The starting design is a 117-residue nanobody modelled against a PadR N-terminal domain-containing transcription regulator from a Candidatus Bathyarchaeota archaeon.

Target sequence: MGLDDIISKFIANALTRVLILQTLSSGELLGGYHILKRITKTLNIRIKLSTFYTILKDMEMKGYINSISSDGKNRVYNITQKGKNALNLSKKYLKTKINDIISKTE

Starting nanobody: QVQLQESGGGLVQPGGSLRLSCAASGFTISDYYLRWYRQAPGEEREFVAFIWLDGSIINYADSVKGRFTISRDNGKNTLYLQMNSLKPEDTAVYFCVAGQGGSDDSWGQGTQVTVSS

Predicted complex (target, then binder):
Amino acid sequence: MGLDDIISKFIANALTRVLILQTLSSGELLGGYHILKRITKTLNIRIKLSTFYTILKDMEMKGYINSISSDGKNRVYNITQKGKNALNLSKKYLKTKINDIISKTE
Amino acid sequence: QVQLQESGGGLVQPGGSLRLSCAASGFTISDYYLRWYRQAPGEEREFVAFIWLDGSIINYADSVKGRFTISRDNGKNTLYLQMNSLKPEDTAVYFCVAGQGGSDDSWGQGTQVTVSS
Repeated sequence: MGLDDIISKFIANALTRVLILQTLSSGELLGGYHILKRITKTLNIRIKLSTFYTILKDMEMKGYINSISSDGKNRVYNITQKGKNALNLSKKYLKTKINDIISKTE
Repeated sequence: QVQLQESGGGLVQPGGSLRLSCAASGFTISDYYLRWYRQAPGEEREFVAFIWLDGSIINYADSVKGRFTISRDNGKNTLYLQMNSLKPEDTAVYFCVAGQGGSDDSWGQGTQVTVSS
């Protein structure tokens, strides 16, 4: 496993979580399939299905998102207030820190 | 198959009201969460409103909150959007959408709403 693979995996994981929150931030309730399709389109990369649903489960357990279902069917996700706060902080952090990192030699 | 047909669009003055309907055929909406989306020329589709299977959970985009009301009548197999206090910014094609977790959504063909003075 090369260094590029490790870095790409970390960056994709962090961006995936932020994009899940961004996708739900409009108040739109969506099934996992549709969230994944939008994130895949935005990142222009494929995310393993199992990895994606593990991330959703982790975010739900931590209180960033909720899920609603009927008898285990029609599962949709909604952003929580904790999730909205995390999204805003994540965007602020990324804006300042990534800009610092990328522009270091410029 | 699953078919959705919107109606009730039209031309209205700012501050006016419209009621959109979406009739479903080929399936019963009772097992589906329903949504309205809209799309203005040259723009991406925008979420408007969401309603759960039994109507117990409703959510709106911030831009329409307090002015629009989503409702469903499972007995008539129909979704509604009551739009009050309409603004020029509400001008768009409005789509009804039926979803069932884990599968692609079913989309209507849309109805034009134009708010112009």

Every structure and binding verdict here comes from computation, not measurement. Residues are numbered sequentially along each chain, not by an antibody scheme.

The nanobody's framework meets the target's Ser26 to Gly31 loop, where binder Phe47 lies alongside and Tyr37 hydrogen-bonds to target Glu28. In CDR2, Phe50 and Asn59 touch target Leu29, while Trp52 covers target Ile68, Ser69, Asn74 and Val76. Tyr33 of CDR1 also meets the last two. In CDR3, Asp104 and Asp105 reach the target's own Tyr33, His34 and Lys37. All replacements below are in the binder.

When D31S and Q100F are introduced, predicted binding holds steady. Position 31 keeps its backbone hydrogen bond to target Asn74. Phe100 leans on target Lys73 and Asn74, where glutamine only grazed Asn74, but the starting design remains the running best.

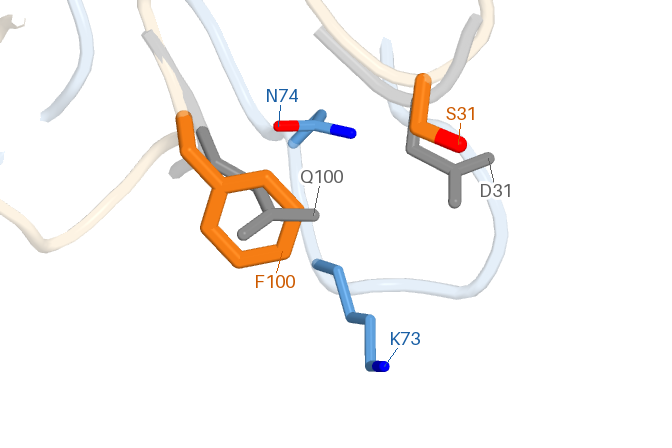
D31S and Q100F near target Lys73 and Asn74, with old side chains gray, new ones orange and target residues blue. Dashes in these pictures mark polar contacts in a single prediction; the discussion ignores those that don't recur across predictions.

For I57M with D105E, computed binding is lower. Met57 adds target Leu29 to the existing Ile68 contact, while Glu105 still touches target His34 but loses the hydrogen bond. The longer acid may be poorly placed, though neither replacement is tested alone.

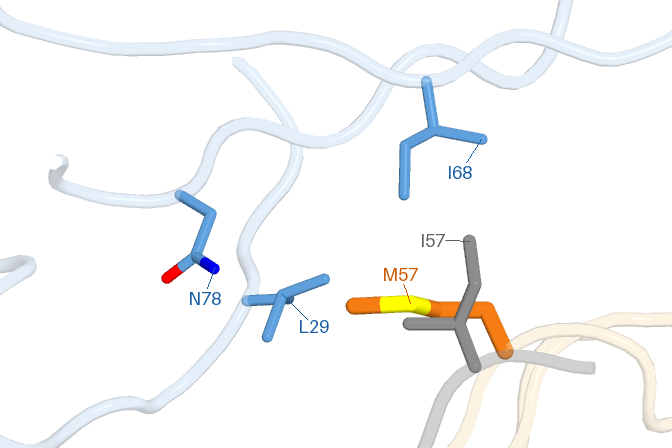
I57M beside target Leu29, Ile68 and Asn78.

Once W52A and L53N are in the sequence, affinity is expected to be lower. Asn53 hydrogen-bonds to target Ser70, which leucine hardly reached, but Ala52 keeps none of tryptophan's contacts. Losing the broad ring against target Ile68 and Val76 probably outweighs the polar gain.

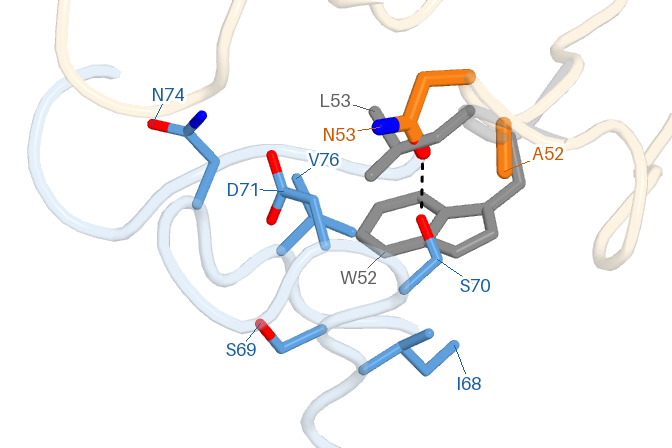
W52A and L53N with target Ile68, Ser70 and Val76.

Predicted affinity for the Y33S and L53Y variant goes down sharply. No reliable complex emerges, so there are no new contacts to read. Serine removes the ring that rested on target Asn74 and Val76, and tyrosine may crowd the space near Ser70.

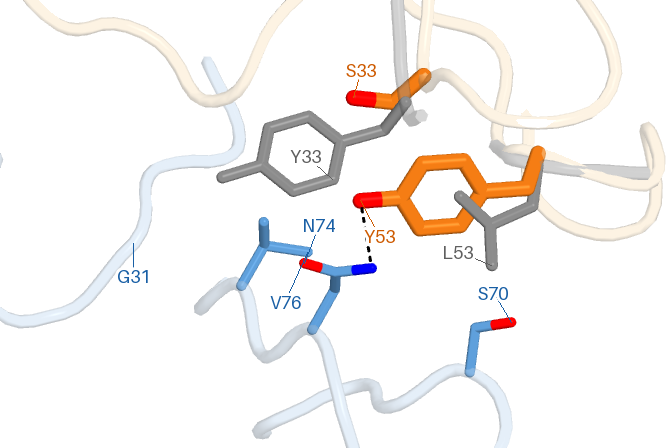
Y33S and L53Y near target Ser70, Asn74 and Val76.

On G101L with S103T, the computed call is worse. Leu101 touches target Asn74, Arg75 and Val76 but gives up glycine's backbone hydrogen bond to Asn74, and binder Trp52 parts from target Ser69 and Asn74. Thr103, like serine, stays peripheral. Leucine's greasy bulk may unsettle existing contacts.

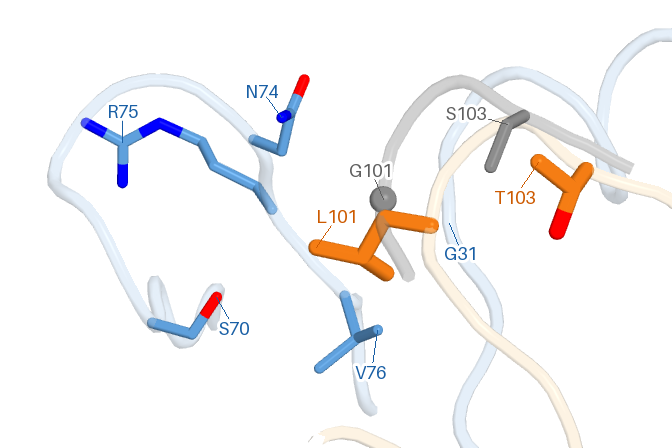
G101L and S103T with target Asn74, Arg75 and Val76.

When R35I and G99D enter the running best, modelled binding declines steeply, and the nanobody's placement becomes uncertain. Arg35 only skimmed target Leu29 and Leu30, as Gly99 did Asn74. Removing a positive charge and adding a negative one may be unfavorable near target Glu28.

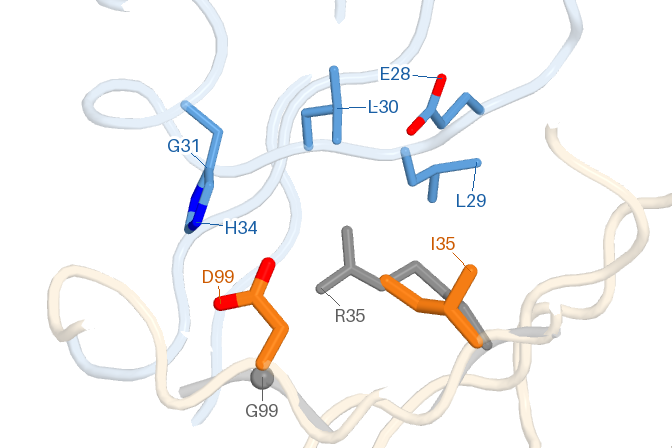
R35I and G99D laid onto the earlier pose, near target Glu28, Leu29 and His34.

For Y33G with L53P, predicted binding is much lower, with no dependable pose. Glycine strips away the ring that met target Asn74 and Val76. Proline restricts the backbone and could distort CDR2 beside binder Trp52.

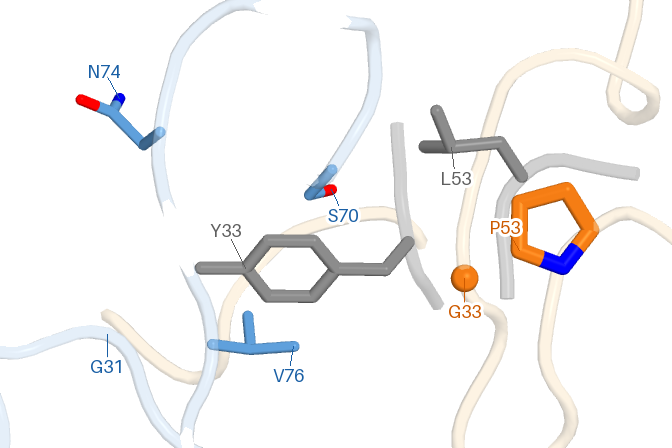
Y33G and L53P near target Ser70, Asn74 and Val76.

Once Y33D and R35S are present, expected affinity is far lower, and the complex is poorly defined. The pair removes the aromatic contact with target Val76 and makes the binder more negative, and either could contribute.

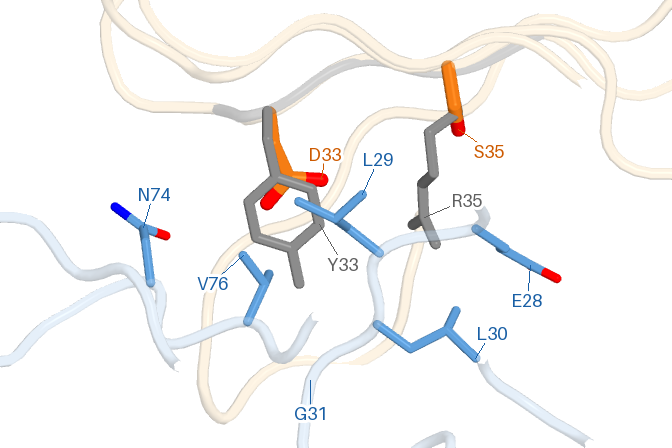
Y33D and R35S superimposed on the earlier pose, with target Glu28, Asn74 and Val76.

Predicted affinity for the L53R and G101D variant stays about the same. Arg53 turns a glancing contact with target Ser70 into a hydrogen bond, and Asp101 preserves the backbone bond to target Asn74. Position 101 can therefore carry a side chain, at least in this pairing, but neither replacement is kept.

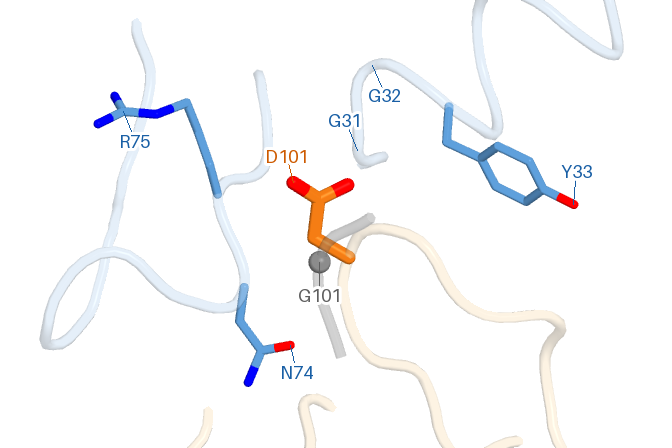
G101D among target Gly31, Tyr33, Asn74 and Arg75.

On Q100I with D105A, the modelled call is far worse, without a trustworthy pose. Gln100 made little contact, whereas Asp105 hydrogen-bonded to target His34. Alanine's methyl group cannot make that bond, which may explain part of the loss.

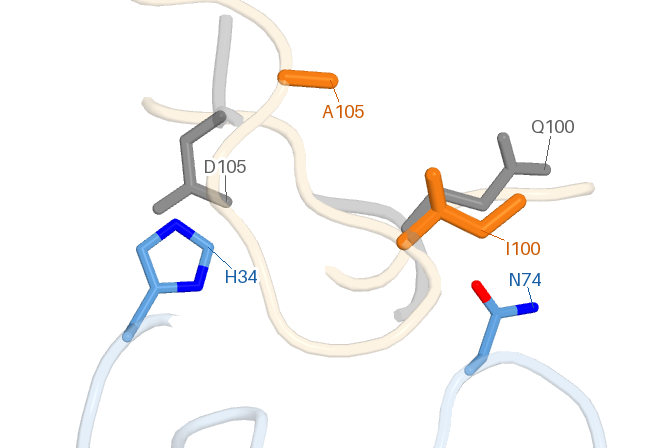
Q100I and D105A laid onto the earlier pose, with target His34 and Asn74.

When F50Y and G101H are introduced, predicted binding falls heavily and no clear arrangement remains. Tyrosine adds a hydroxyl to the ring that met target Leu29, and histidine adds bulk where glycine bonded to target Asn74. Their effects cannot be separated.

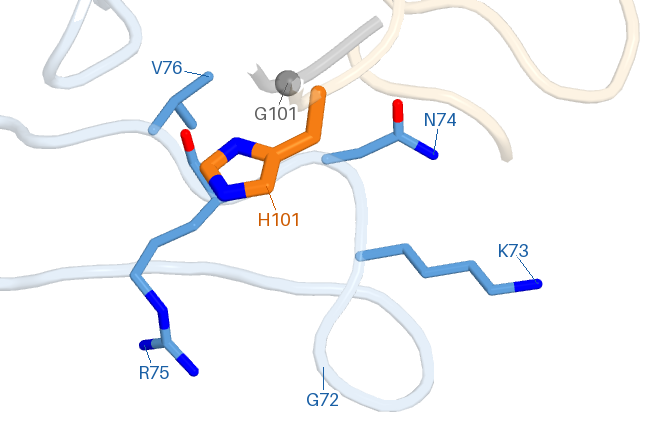
G101H superimposed on the earlier pose, near target Asn74, Arg75 and Val76.

For Y33F with Q100D, computed binding is far lower and the pose is unreliable. Phe33 keeps the ring but loses the hydroxyl, while Asp100 puts a negative charge in CDR3. Either could matter, and the earlier contacts do not say which.

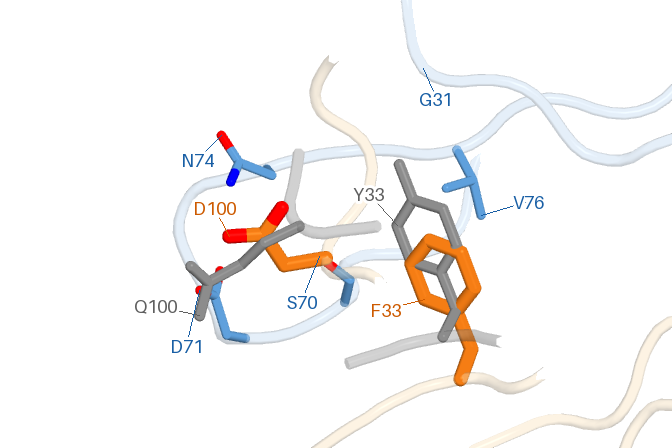
Y33F and Q100D near target Asp71, Asn74 and Val76.

Once N59F and G101P are in place, expected affinity is much lower, with no convincing complex. Phenylalanine's side chain cannot reproduce Asn59's hydrogen bond to the backbone of target Gly27. Proline stiffens CDR3 and lacks an amide hydrogen, so the link to target Asn74 may fail too.

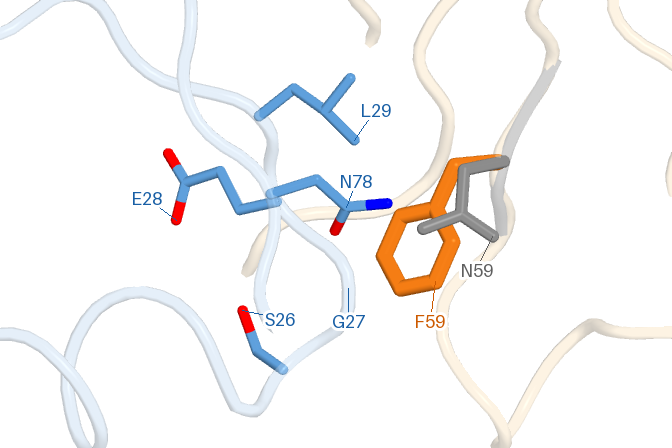
N59F laid onto the earlier pose, beside target Gly27, Glu28 and Leu29.

Predicted affinity for the R35I and G101M variant drops steeply, leaving the placement in doubt. Isoleucine again removes the positive charge near target Glu28, and methionine may be too long for glycine's place beside target Asn74.

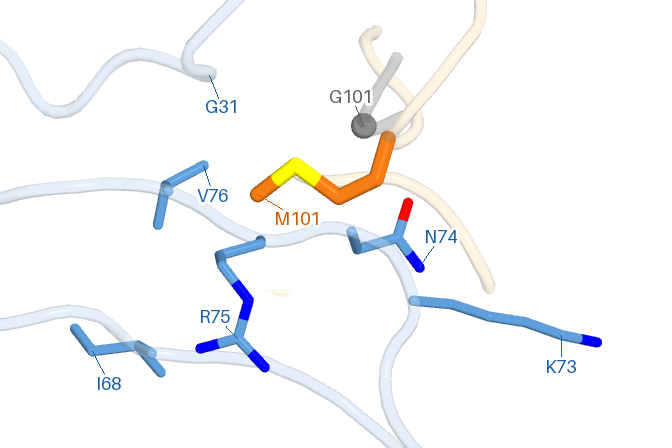
G101M superimposed on the earlier pose, near target Asn74, Arg75 and Val76.

On T28D with F50W, the computed call is better, and this variant becomes the running best. Position 28 in CDR1 has no lasting target contact before or after. Trp50 retains target Leu29, adds Glu28 and hydrogen-bonds to the Gly27 backbone, plausibly through the ring NH that phenylalanine lacks. Binder Tyr33 and Trp52 also close in on Leu29, with Tyr33 bonding to its backbone, although some contacts lapse, including binder Ile57's with target Ile68. F50W is the likelier contributor, but it is not tested alone.

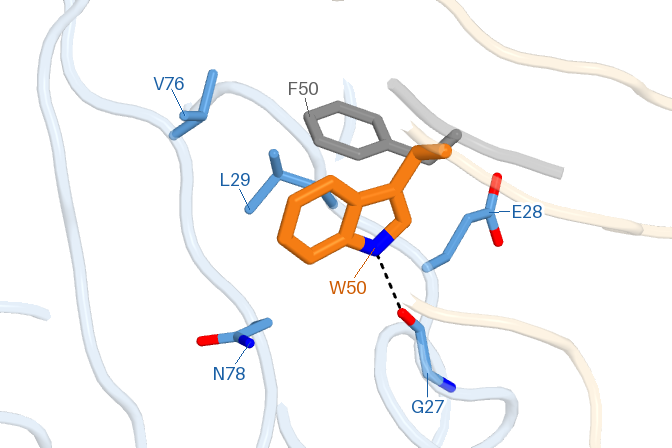
F50W beside target Gly27, Glu28 and Leu29.

When L53F and S103T are introduced into the running best, predicted binding declines sharply and no settled pose is found. Leu53 had been resting against target Ser70, and Ser103 against target Tyr33. A rigid ring or an extra methyl may fit these spots poorly.

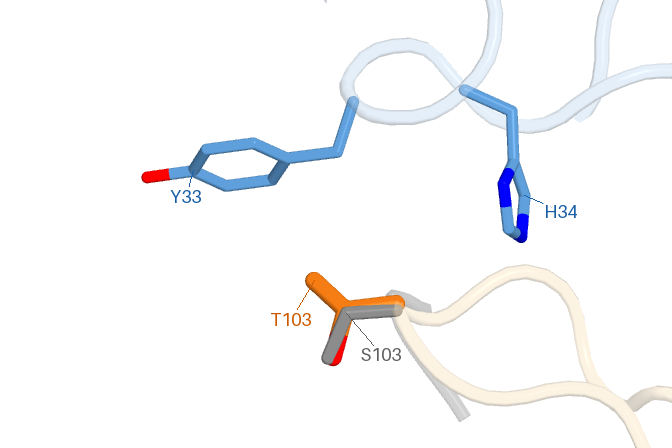
S103T near target Tyr33 and His34.

For W52N with G102N, modelled binding is lower and the nanobody shifts. Trp52 spanned target Leu29, Ile68, Ser69, Ser70 and Val76, whereas asparagine only brushes Ser70. Asn102 in CDR3 loses glycine's backbone bond to target His34. Both losses probably matter.

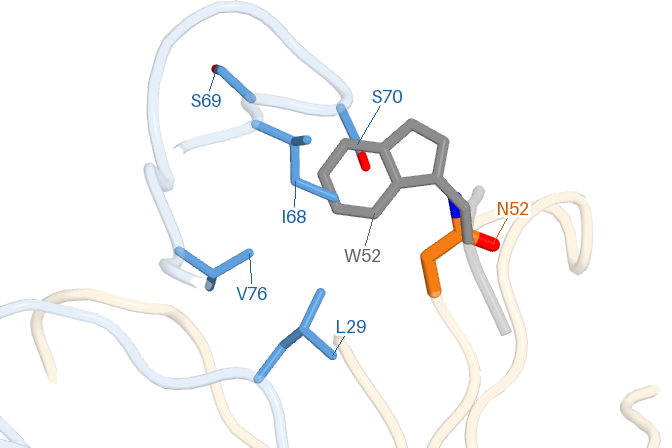
W52N with target Leu29, Ile68, Ser70 and Val76.

Once Q100K and S103P are in the sequence, affinity is predicted to be higher, and both are kept. Lys100 gives up glutamine's backbone bond to target Ser70 and only grazes Ser70, Asp71, Asn74 and Val76. Pro103 rests on target Tyr33, as serine did. These contacts do not explain the gain, though lysine may complement Asp71's charge and proline may steady CDR3.

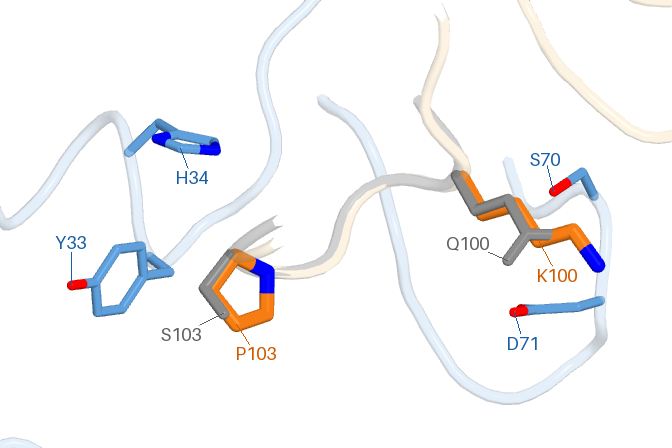
Q100K and S103P with target Tyr33, His34, Ser70 and Asp71.

The best design overall carries T28D, F50W, Q100K and S103P. It has a confidently modelled interface and is predicted to bind far better than the start.

Final nanobody: QVQLQESGGGLVQPGGSLRLSCAASGFDISDYYLRWYRQAPGEEREFVAWIWLDGSIINYADSVKGRFTISRDNGKNTLYLQMNSLKPEDTAVYFCVAGKGGPDDSWGQGTQVTVSS

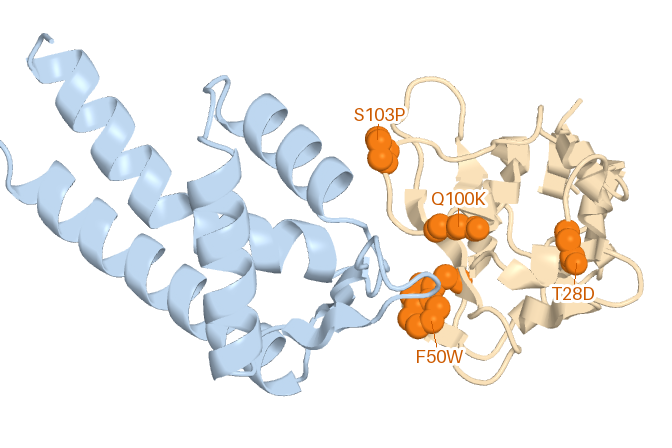
The whole final complex, with the target pale blue, the binder pale orange and side chains that differ from the start as orange spheres.

Against this target, the predictions favor binder aromatics gathered around target Leu29: Tyr33 and Trp50, which also hydrogen-bond to the target backbone, and Trp52, which extends to target Ile68 and Val76. Binder Phe47, Tyr37 and Asn59 add packing and hydrogen bonds around target Gly27 and Glu28, with Arg35 best left positive nearby. In CDR3, they favor Gly102 and Asp105 for bonding to target His34, and Lys100 together with Pro103. With the caution that every replacement was tested in a pair, they argue against replacing binder Tyr33, shrinking Trp52, putting an aromatic or proline at 53, or putting a bulky residue or proline at 101.